The target was a DUF1488 domain-containing protein from Psychromonas: MNQAIIFSDNEKYNNLLQQVEFQAQSQGTLITCVISFNKLCQLTAQKIDNIAKNETTILELFELVRFDIEELAETLIKQQDFHPDGKVYLQNI

The starting design was a 90-residue minibinder: SYYKRLARQIARDIWFFAKRNGFSEEIKDLLRLVQFYTFLGRGLDQAVRNVERAIELVRRGRYDREDAEIVLENLRELLEIMRIVAREAQ

Computed backbone of the complex, before any changes:
Amino acid sequence: MNQAIIFSDNEKYNNLLQQVEFQAQSQGTLITCVISFNKLCQLTAQKIDNIAKNETTILELFELVRFDIEELAETLIKQQDFHPDGKVYLQNI
Amino acid sequence: SYYKRLARQIARDIWFFAKRNGFSEEIKDLLRLVQFYTFLGRGLDQAVRNVERAIELVRRGRYDREDAEIVLENLRELLEIMRIVAREAQ
């Protein structure tokens, strides 16, 4: 129980970088996690050309595969696979 | 609401257990949709039916008996919670 990684419900789409940013808390430390629009399409088996790039649509894709996303982030955090900027990037897997 | 957060936590716990223990993709997909419908606040009757369908699939499957009992116990709890969530949304 004390080793649980907790994810917040305040994910945001960064349109300039075409990525969703969200937060994980591990042992009292906040960790920024990033997943690209392209990775979301891959996880949801959606064709990139068929998806409107707006926040509502993209966050719905995130919610559809939230469990998959959280599993990926948790794995990377437990493996200490951090980018030099301290963030966890899910699109590199 | 409290019950929506509880439902999400239980669904996630089952999903992770199911993935680690080789449960079918169909069961995992049903749990993804339960989370999704609960987030939308729409299709909650379908979410309840998805939990019922997951229970049926686990019972019909050829899973390790101990693993299946753990999943079924948690699915029954999820079903009770989802019925509350669906009722609150009326």
């Amino acid at each position: 129980m004390n080793q649980a990684i907790i994810f917040s419900d305040n994910e945001k789409y960064n349109n300039l970088l075409q990525q969703v940013e969200f937060q994980a808390q591990s042992q009292g430390t906040l960790i920024t996690c990033v997943i690209s629009f392209n990775k979301l399409c891959q996880l949801t088996a959606q064709k990139i050309d068929n998806i409107a790039k707006n926040e509502t649509t993209i966050l719905e894709l995130f919610e559809l595969v939230r469990f998959d996303i959280e599993e990926l982030a948790e794995t990377l955090i437990k493996q200490q696979d951090f980018h030099p900027d301290g963030k966890v990037y899910l699109q590199n897997i | 609401s409290y019950y929506k957060r509880l439902a999400r936590q239980i669904a996630r716990d089952i999903w992770f257990f199911a993935k680690r223990n080789g449960f079918s993709e169909e069961i995992k997909d049903l749990l993804r949709l339960v989370q999704f419908y609960t987030f939308l606040g729409r299709g909650l009757d379908q979410a309840v039916r998805n939990v019922e369908r997951a229970i049926e699939l686990v019972r019909r499957g050829r899973y390790d008996r101990e693993d299946a009992e753990i999943v079924l116990e948690n699915l029954r709890e999820l079903l009770e919670i989802m019925r509350i969530v669906a009722r609150e949304a009326q």

The site was a largely acidic helical surface on the target, with Glu60, Glu63, Asp68, Glu70, Glu71 and Glu74 surrounding Leu64, Arg66 and Phe67, and loop residues Phe7 and Asp9 alongside. All structures and binding effects described here were predicted by a model, and experiments might show otherwise.

On the binder's first helix, Ala11, Arg12 and Trp15 gathered around target Phe67, while Trp15, Phe16 and Lys19 lay against target Glu71. Binder Arg8, Arg12 and Lys19 formed salt bridges with target Asp9, Glu70 and Glu71, respectively. The binder's second helix brought Arg32, Gln35, Phe36 and Phe39 to the target stretch from Glu60 to Asp68. Each trial mutated the parent, meaning the best binder up to that point.

Trial 1, W15Y, was predicted to impair binding severely. In the parent, binder Trp15 spread its indole across target Phe67, Asp68 and Glu71; with tyrosine there, the binder could not be placed reliably. Tyrosine is also aromatic, but its smaller ring probably could not cover the same surface.

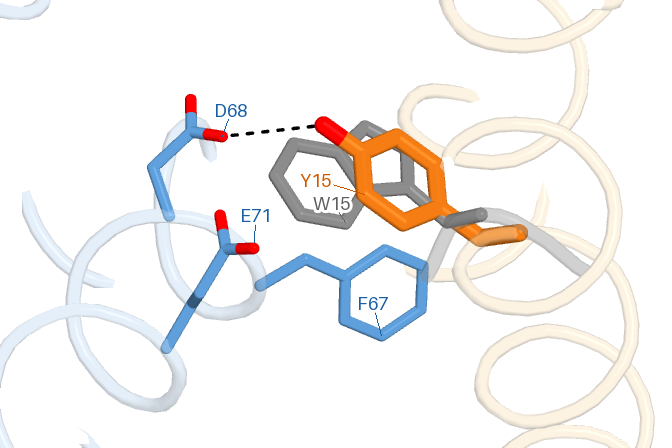
W15Y beside target Phe67, Asp68 and Glu71, with the old side chain in gray, the new one in orange and target residues in blue. Each close-up shows one of several predicted models, with close polar atoms joined by dashes; some don't hold up in repeat predictions, and the text doesn't count them.

Trial 2 combined L31K+F36M+L40H on the second helix and was predicted to impair binding greatly. Binder Phe36 had rested on target Glu60, Glu63 and Leu64, while binder Leu31 and Leu40 only grazed target Phe67 and Glu60, respectively. No dependable arrangement emerged for the variant. Exchanging two leucines for polar residues may have disturbed the helix's packing, but that could not be separated from the loss of the ring.

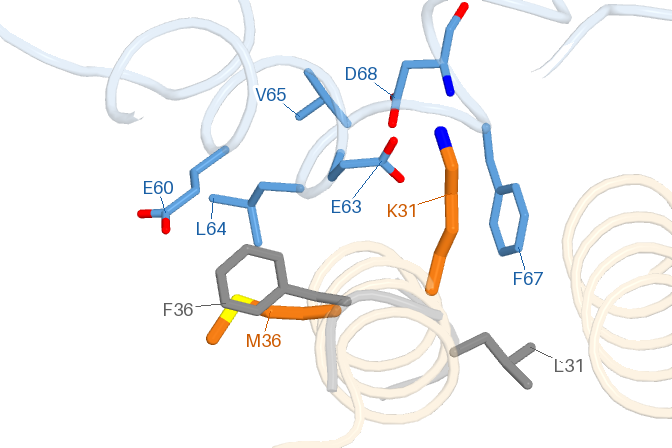
F36M and L31K, overlaid on the parent's pose, with target Glu60, Glu63, Leu64, Val65, Phe67 and Asp68.

In trial 3, F36P+F39Y+V58A was predicted to impair binding sharply. Both binder phenylalanines had leaned on target Glu63, whereas Val58, on the binder's third helix, had no lasting contact with the target. The variant's position was uncertain. Proline lacks the backbone amide hydrogen that a helix uses for hydrogen bonding, making it a plausible cause, although it was not tested alone.

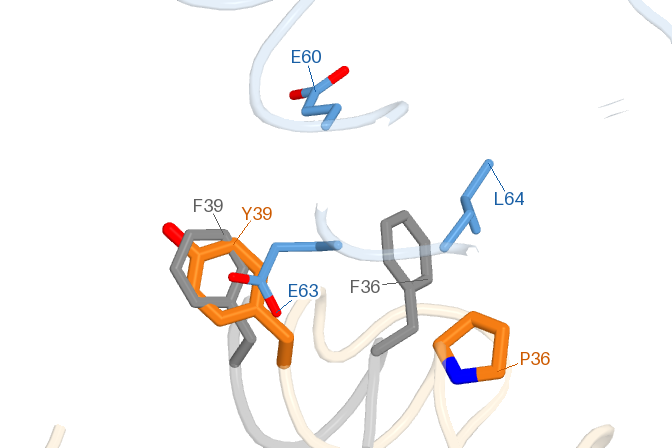
F36P and F39Y with target Glu60, Glu63 and Leu64.

R8F+R12P+F16I, in trial 4, was predicted to impair binding heavily. It removed the binder arginines that paired with target Asp9 and Glu70, along with the ring that met target Glu71, and left no credible docking geometry. Lost charge pairing, altered packing and a proline within the first helix could each have contributed.

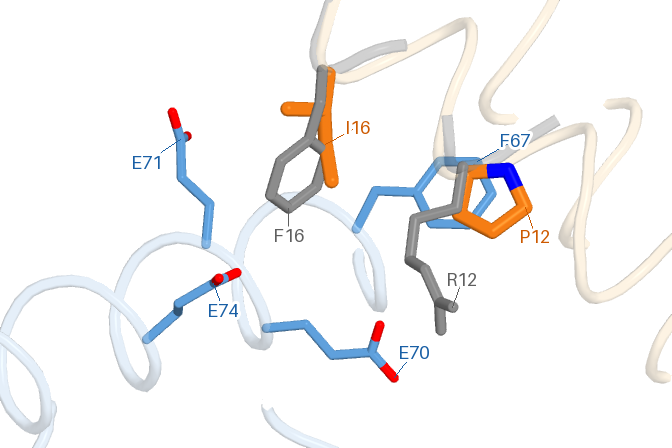
F16I and R12P, overlaid on the parent's pose, with target Phe67, Glu70, Glu71 and Glu74.

Trial 5 introduced A11P, which was predicted to impair binding. Binder Pro11 still touched target Phe67, as alanine had, and binder Gln35 gained packing against target Glu63. The contacts therefore did not explain the decline; strain from proline in the first helix was a reasonable inference.

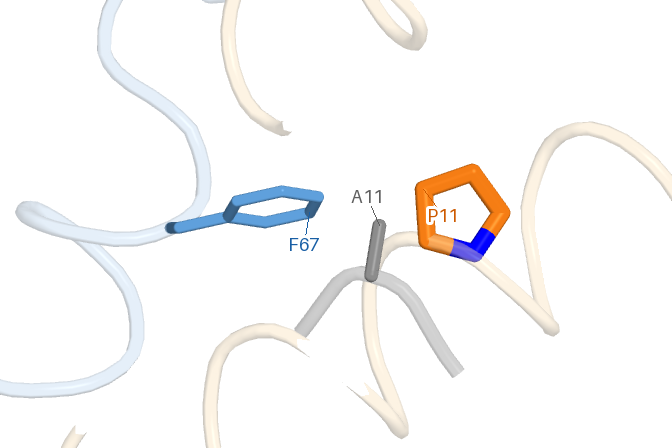
A11P next to target Phe67.

With F36K, trial 6 was predicted to impair binding markedly. The ring of binder Phe36 had covered target Leu64 and the neighbouring Glu60 and Glu63, and the lysine variant had no well-defined placement. A positive charge might seem suited to those glutamates, but the result suggested that this position depended more on nonpolar packing, which both leucine and the carbon stems of glutamates can offer.

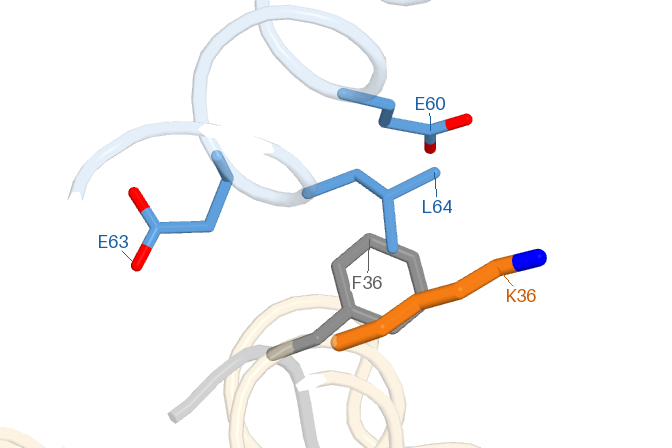
F36K with target Glu60, Glu63 and Leu64.

Trial 7, R32V, was predicted to impair binding by a wide margin. Binder Arg32 had formed a salt bridge with target Asp68, and after the mutation the complex could not be modelled with confidence. Valine is short, uncharged and a poorer helix former, so it probably cost the ion pair and perhaps some local stability.

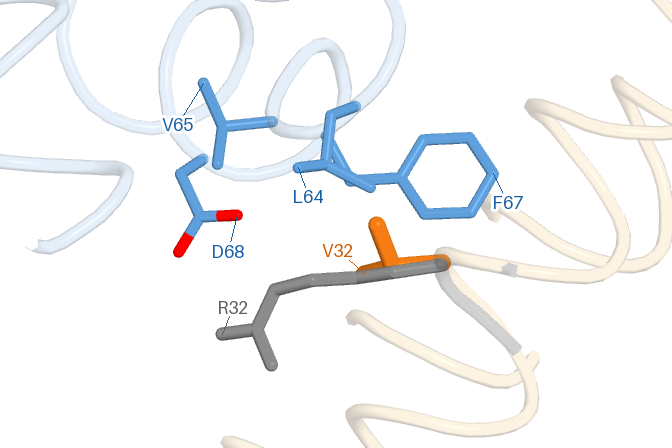
R32V, overlaid on the parent's pose, with target Leu64, Val65, Phe67 and Asp68.

F39D followed in trial 8 and was predicted to impair binding severely. Binder Phe39 had lain against target Glu63, whereas the aspartate variant found no settled position. Placing a carboxylate beside that glutamate probably introduced repulsion.

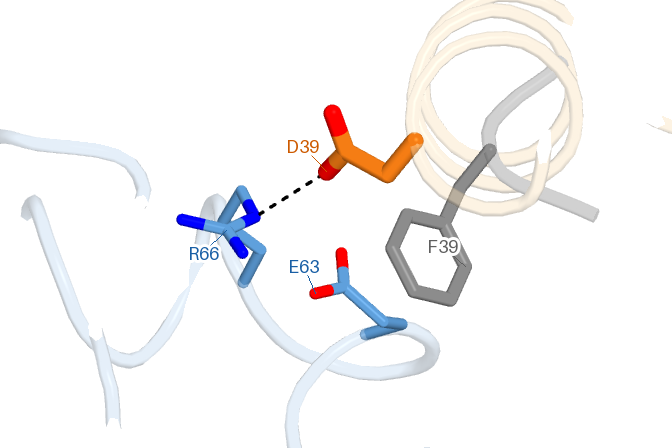
F39D with target Glu63 and Arg66.

In trial 9, F39A was predicted to improve binding. Binder Ala39 kept the contact with target Glu63 despite its small size, and Arg42, in a binder loop, gained a salt bridge with target Glu60. The ring thus appeared dispensable, and removing it may have let the loop approach the target. The contrast with aspartate pointed to charge, more than lost bulk, as the earlier problem. F39A was carried forward in the new parent.

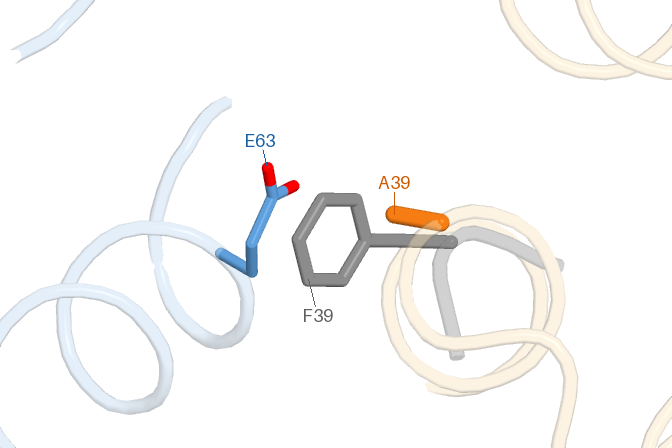
F39A next to target Glu63.

Trial 10 added F36G to that parent and was predicted to impair binding greatly. Glycine left no side chain to replace the packing of binder Phe36 on target Glu60, Glu63 and Leu64, and no reliable complex resulted. An uncovered nonpolar patch and a more flexible helix were both plausible reasons.

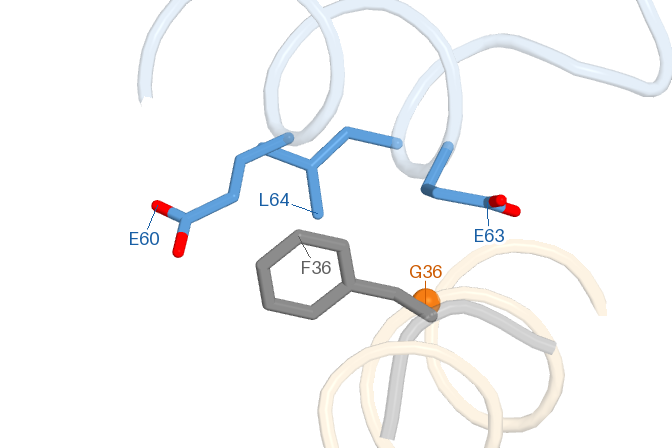
F36G with target Glu60, Glu63 and Leu64.

Q35D, the mutation in trial 11, was predicted to impair binding sharply. Binder Gln35 had hydrogen-bonded to target Glu63 while touching target Phe67. Aspartate preserved the contact with the ring but put a negative charge near the glutamate. Turning a hydrogen-bond donor into a repelling group was the likely cost.

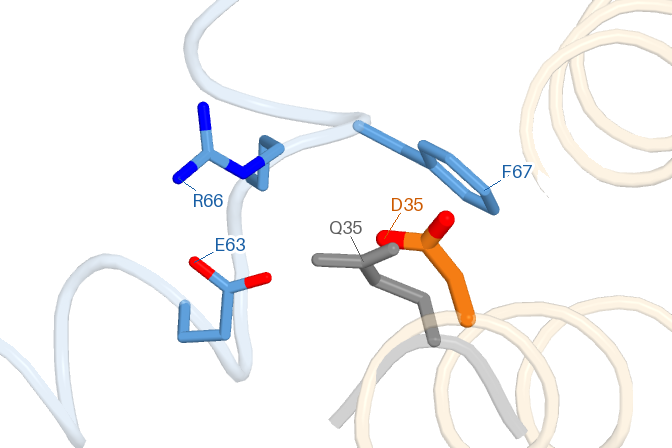
Q35D with target Glu63, Arg66 and Phe67.

At the same position, Q35W in trial 12 was predicted to impair binding heavily. Binder Trp35 lay against target Arg66 and Phe67 but made no hydrogen bond to target Glu63. The larger surface apparently did not compensate, and together with the aspartate result this suggested a need for a compact donor facing that glutamate.

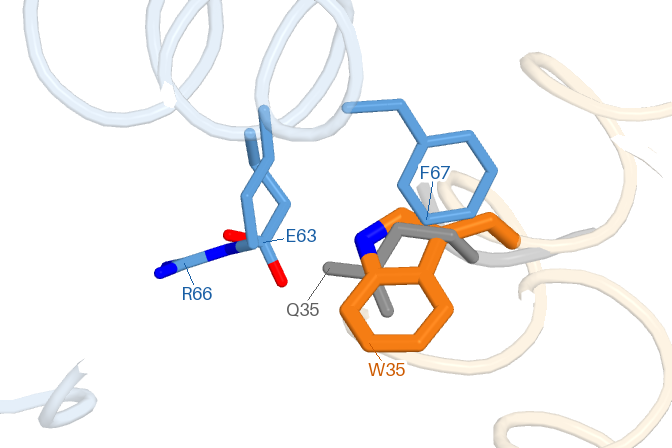
Q35W with target Glu63, Arg66 and Phe67.

Trial 13 made F36L, which was predicted to improve binding. Binder Leu36 retained packing on target Glu63 and Leu64 and gave up the ring's contact with target Glu60. No new contact accounted for the gain. Leucine may simply have fitted better while remaining hydrophobic, unlike lysine, and filling space that glycine left empty. The parent now carried F36L+F39A.

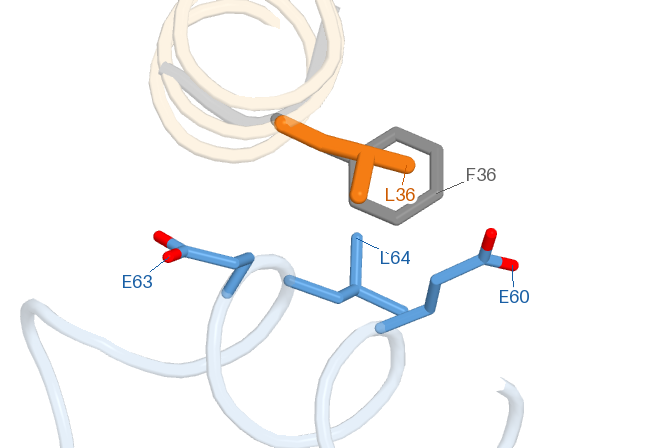
F36L with target Glu60, Glu63 and Leu64.

In trial 14, W15R was predicted to impair binding drastically. Binder Trp15 had still spanned target Phe67, Asp68 and Glu71, and the arginine variant could not be positioned with any certainty. Although arginine could in principle pair with either acid, charge seemed no substitute for the broad indole face.

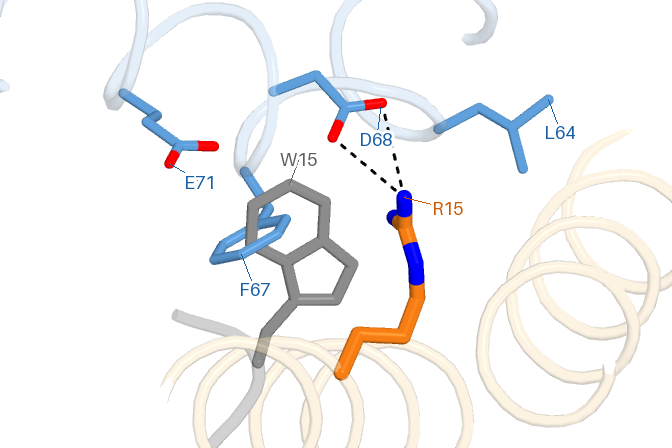
W15R with target Leu64, Phe67, Asp68 and Glu71.

Trial 15 combined K28L+Q35N+N50D and was predicted to improve binding. In the parent, binder Gln35 hydrogen-bonded to target Glu63 and touched target Arg66 and Phe67. Asparagine no longer reached the arginine, but kept the other interactions and added a hydrogen bond to the backbone of target Glu63. Binder Arg8 gained a salt bridge to the same glutamate and stopped packing on target Arg66, while binder Arg5 lost a salt bridge to target Asp9.

Binder positions 28 and 50 had no persistent target contact before or after. The shorter amide at position 35 was therefore the most visible explanation, but no variant isolated it, and the other mutations could have acted through the binder's fold. All three joined the parent.

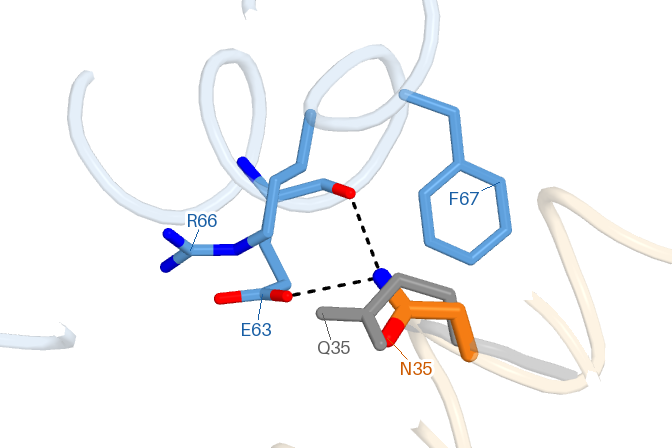
Q35N with target Glu63, Arg66 and Phe67.

Trial 16 applied W15Y to this parent, where it was predicted to impair binding. Binder Tyr15 stayed against target Phe67 and hydrogen-bonded to target Asp68, but lost tryptophan's packing on target Asp68 and Glu71. Binder Lys19 gained a salt bridge to target Asp68, and binder Phe16 lost its contact with target Glu70. The setback was smaller than in trial 1, yet the new polar interactions apparently did not repay the lost packing.

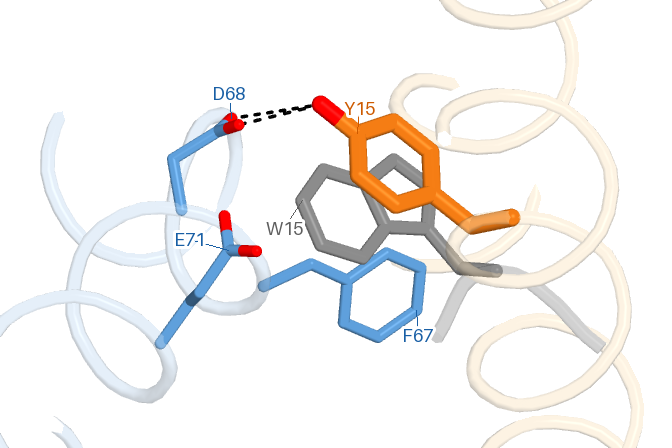
W15Y with target Phe67, Asp68 and Glu71.

R8H+A11T+R32K, in trial 17, was predicted to impair binding. Binder Arg8 had bridged target Asp9 and Glu63, whereas histidine only brushed target Arg66 and Phe67. Binder Thr11 maintained the contact with target Phe67, and binder Lys32 preserved the salt bridge to target Asp68. The shorter, mostly neutral histidine was the likeliest cause, though the other two mutations could not be cleared.

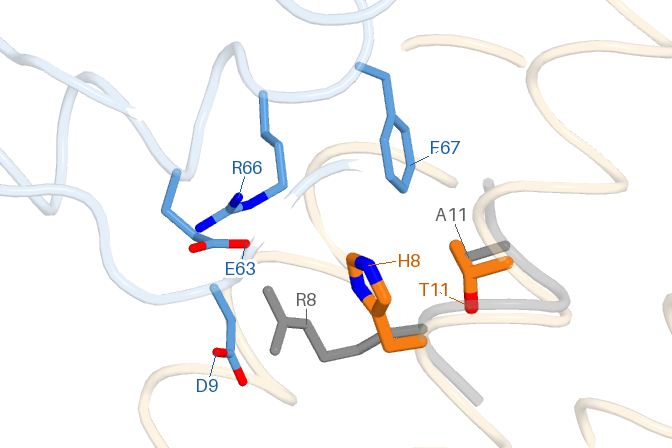
R8H and A11T with target Asp9, Glu63, Arg66 and Phe67.

The best design overall came from trial 15 and carried K28L+Q35N+F36L+F39A+N50D. Together these mutations were predicted to improve binding greatly over the start, and the interface was modelled with confidence.

Its sequence was: SYYKRLARQIARDIWFFAKRNGFSEEILDLLRLVNLYTALGRGLDQAVRDVERAIELVRRGRYDREDAEIVLENLRELLEIMRIVAREAQ

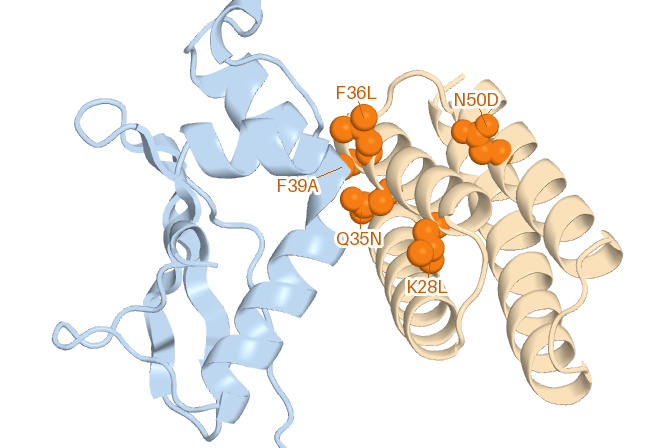
The final complex, with the target in pale blue, the binder in pale orange and side chains that differ from the start as orange spheres.

Overall, the predictions favored a binder that enclosed target Phe67 and met the surrounding acids with long, positive side chains. On the binder's first helix, that meant a small Ala11 and a broad Trp15, with Arg12 and Phe16 completing the packing. Salt bridges ran from binder Arg8 to target Asp9 and Glu63, and from binder Arg12, Lys19, Arg32 and Arg42 to target Glu70, Glu71, Asp68 and Glu60, respectively. On the binder's second helix, the preferred pattern was a neutral amide at 35 to hydrogen-bond with target Glu63, a medium-sized hydrophobic residue at 36 against target Leu64, and a small, uncharged residue at 39, with binder Leu40 resting on target Glu60.

The predictions disfavored acids at binder positions 35 and 39, a bulky ring at 35, lysine or glycine at 36, tyrosine or arginine at 15, valine at 32, and proline within the contacting helices. Even on this acidic target, positive charge was favored where it reached a carboxylate without displacing the nonpolar packing on target Leu64 and Phe67.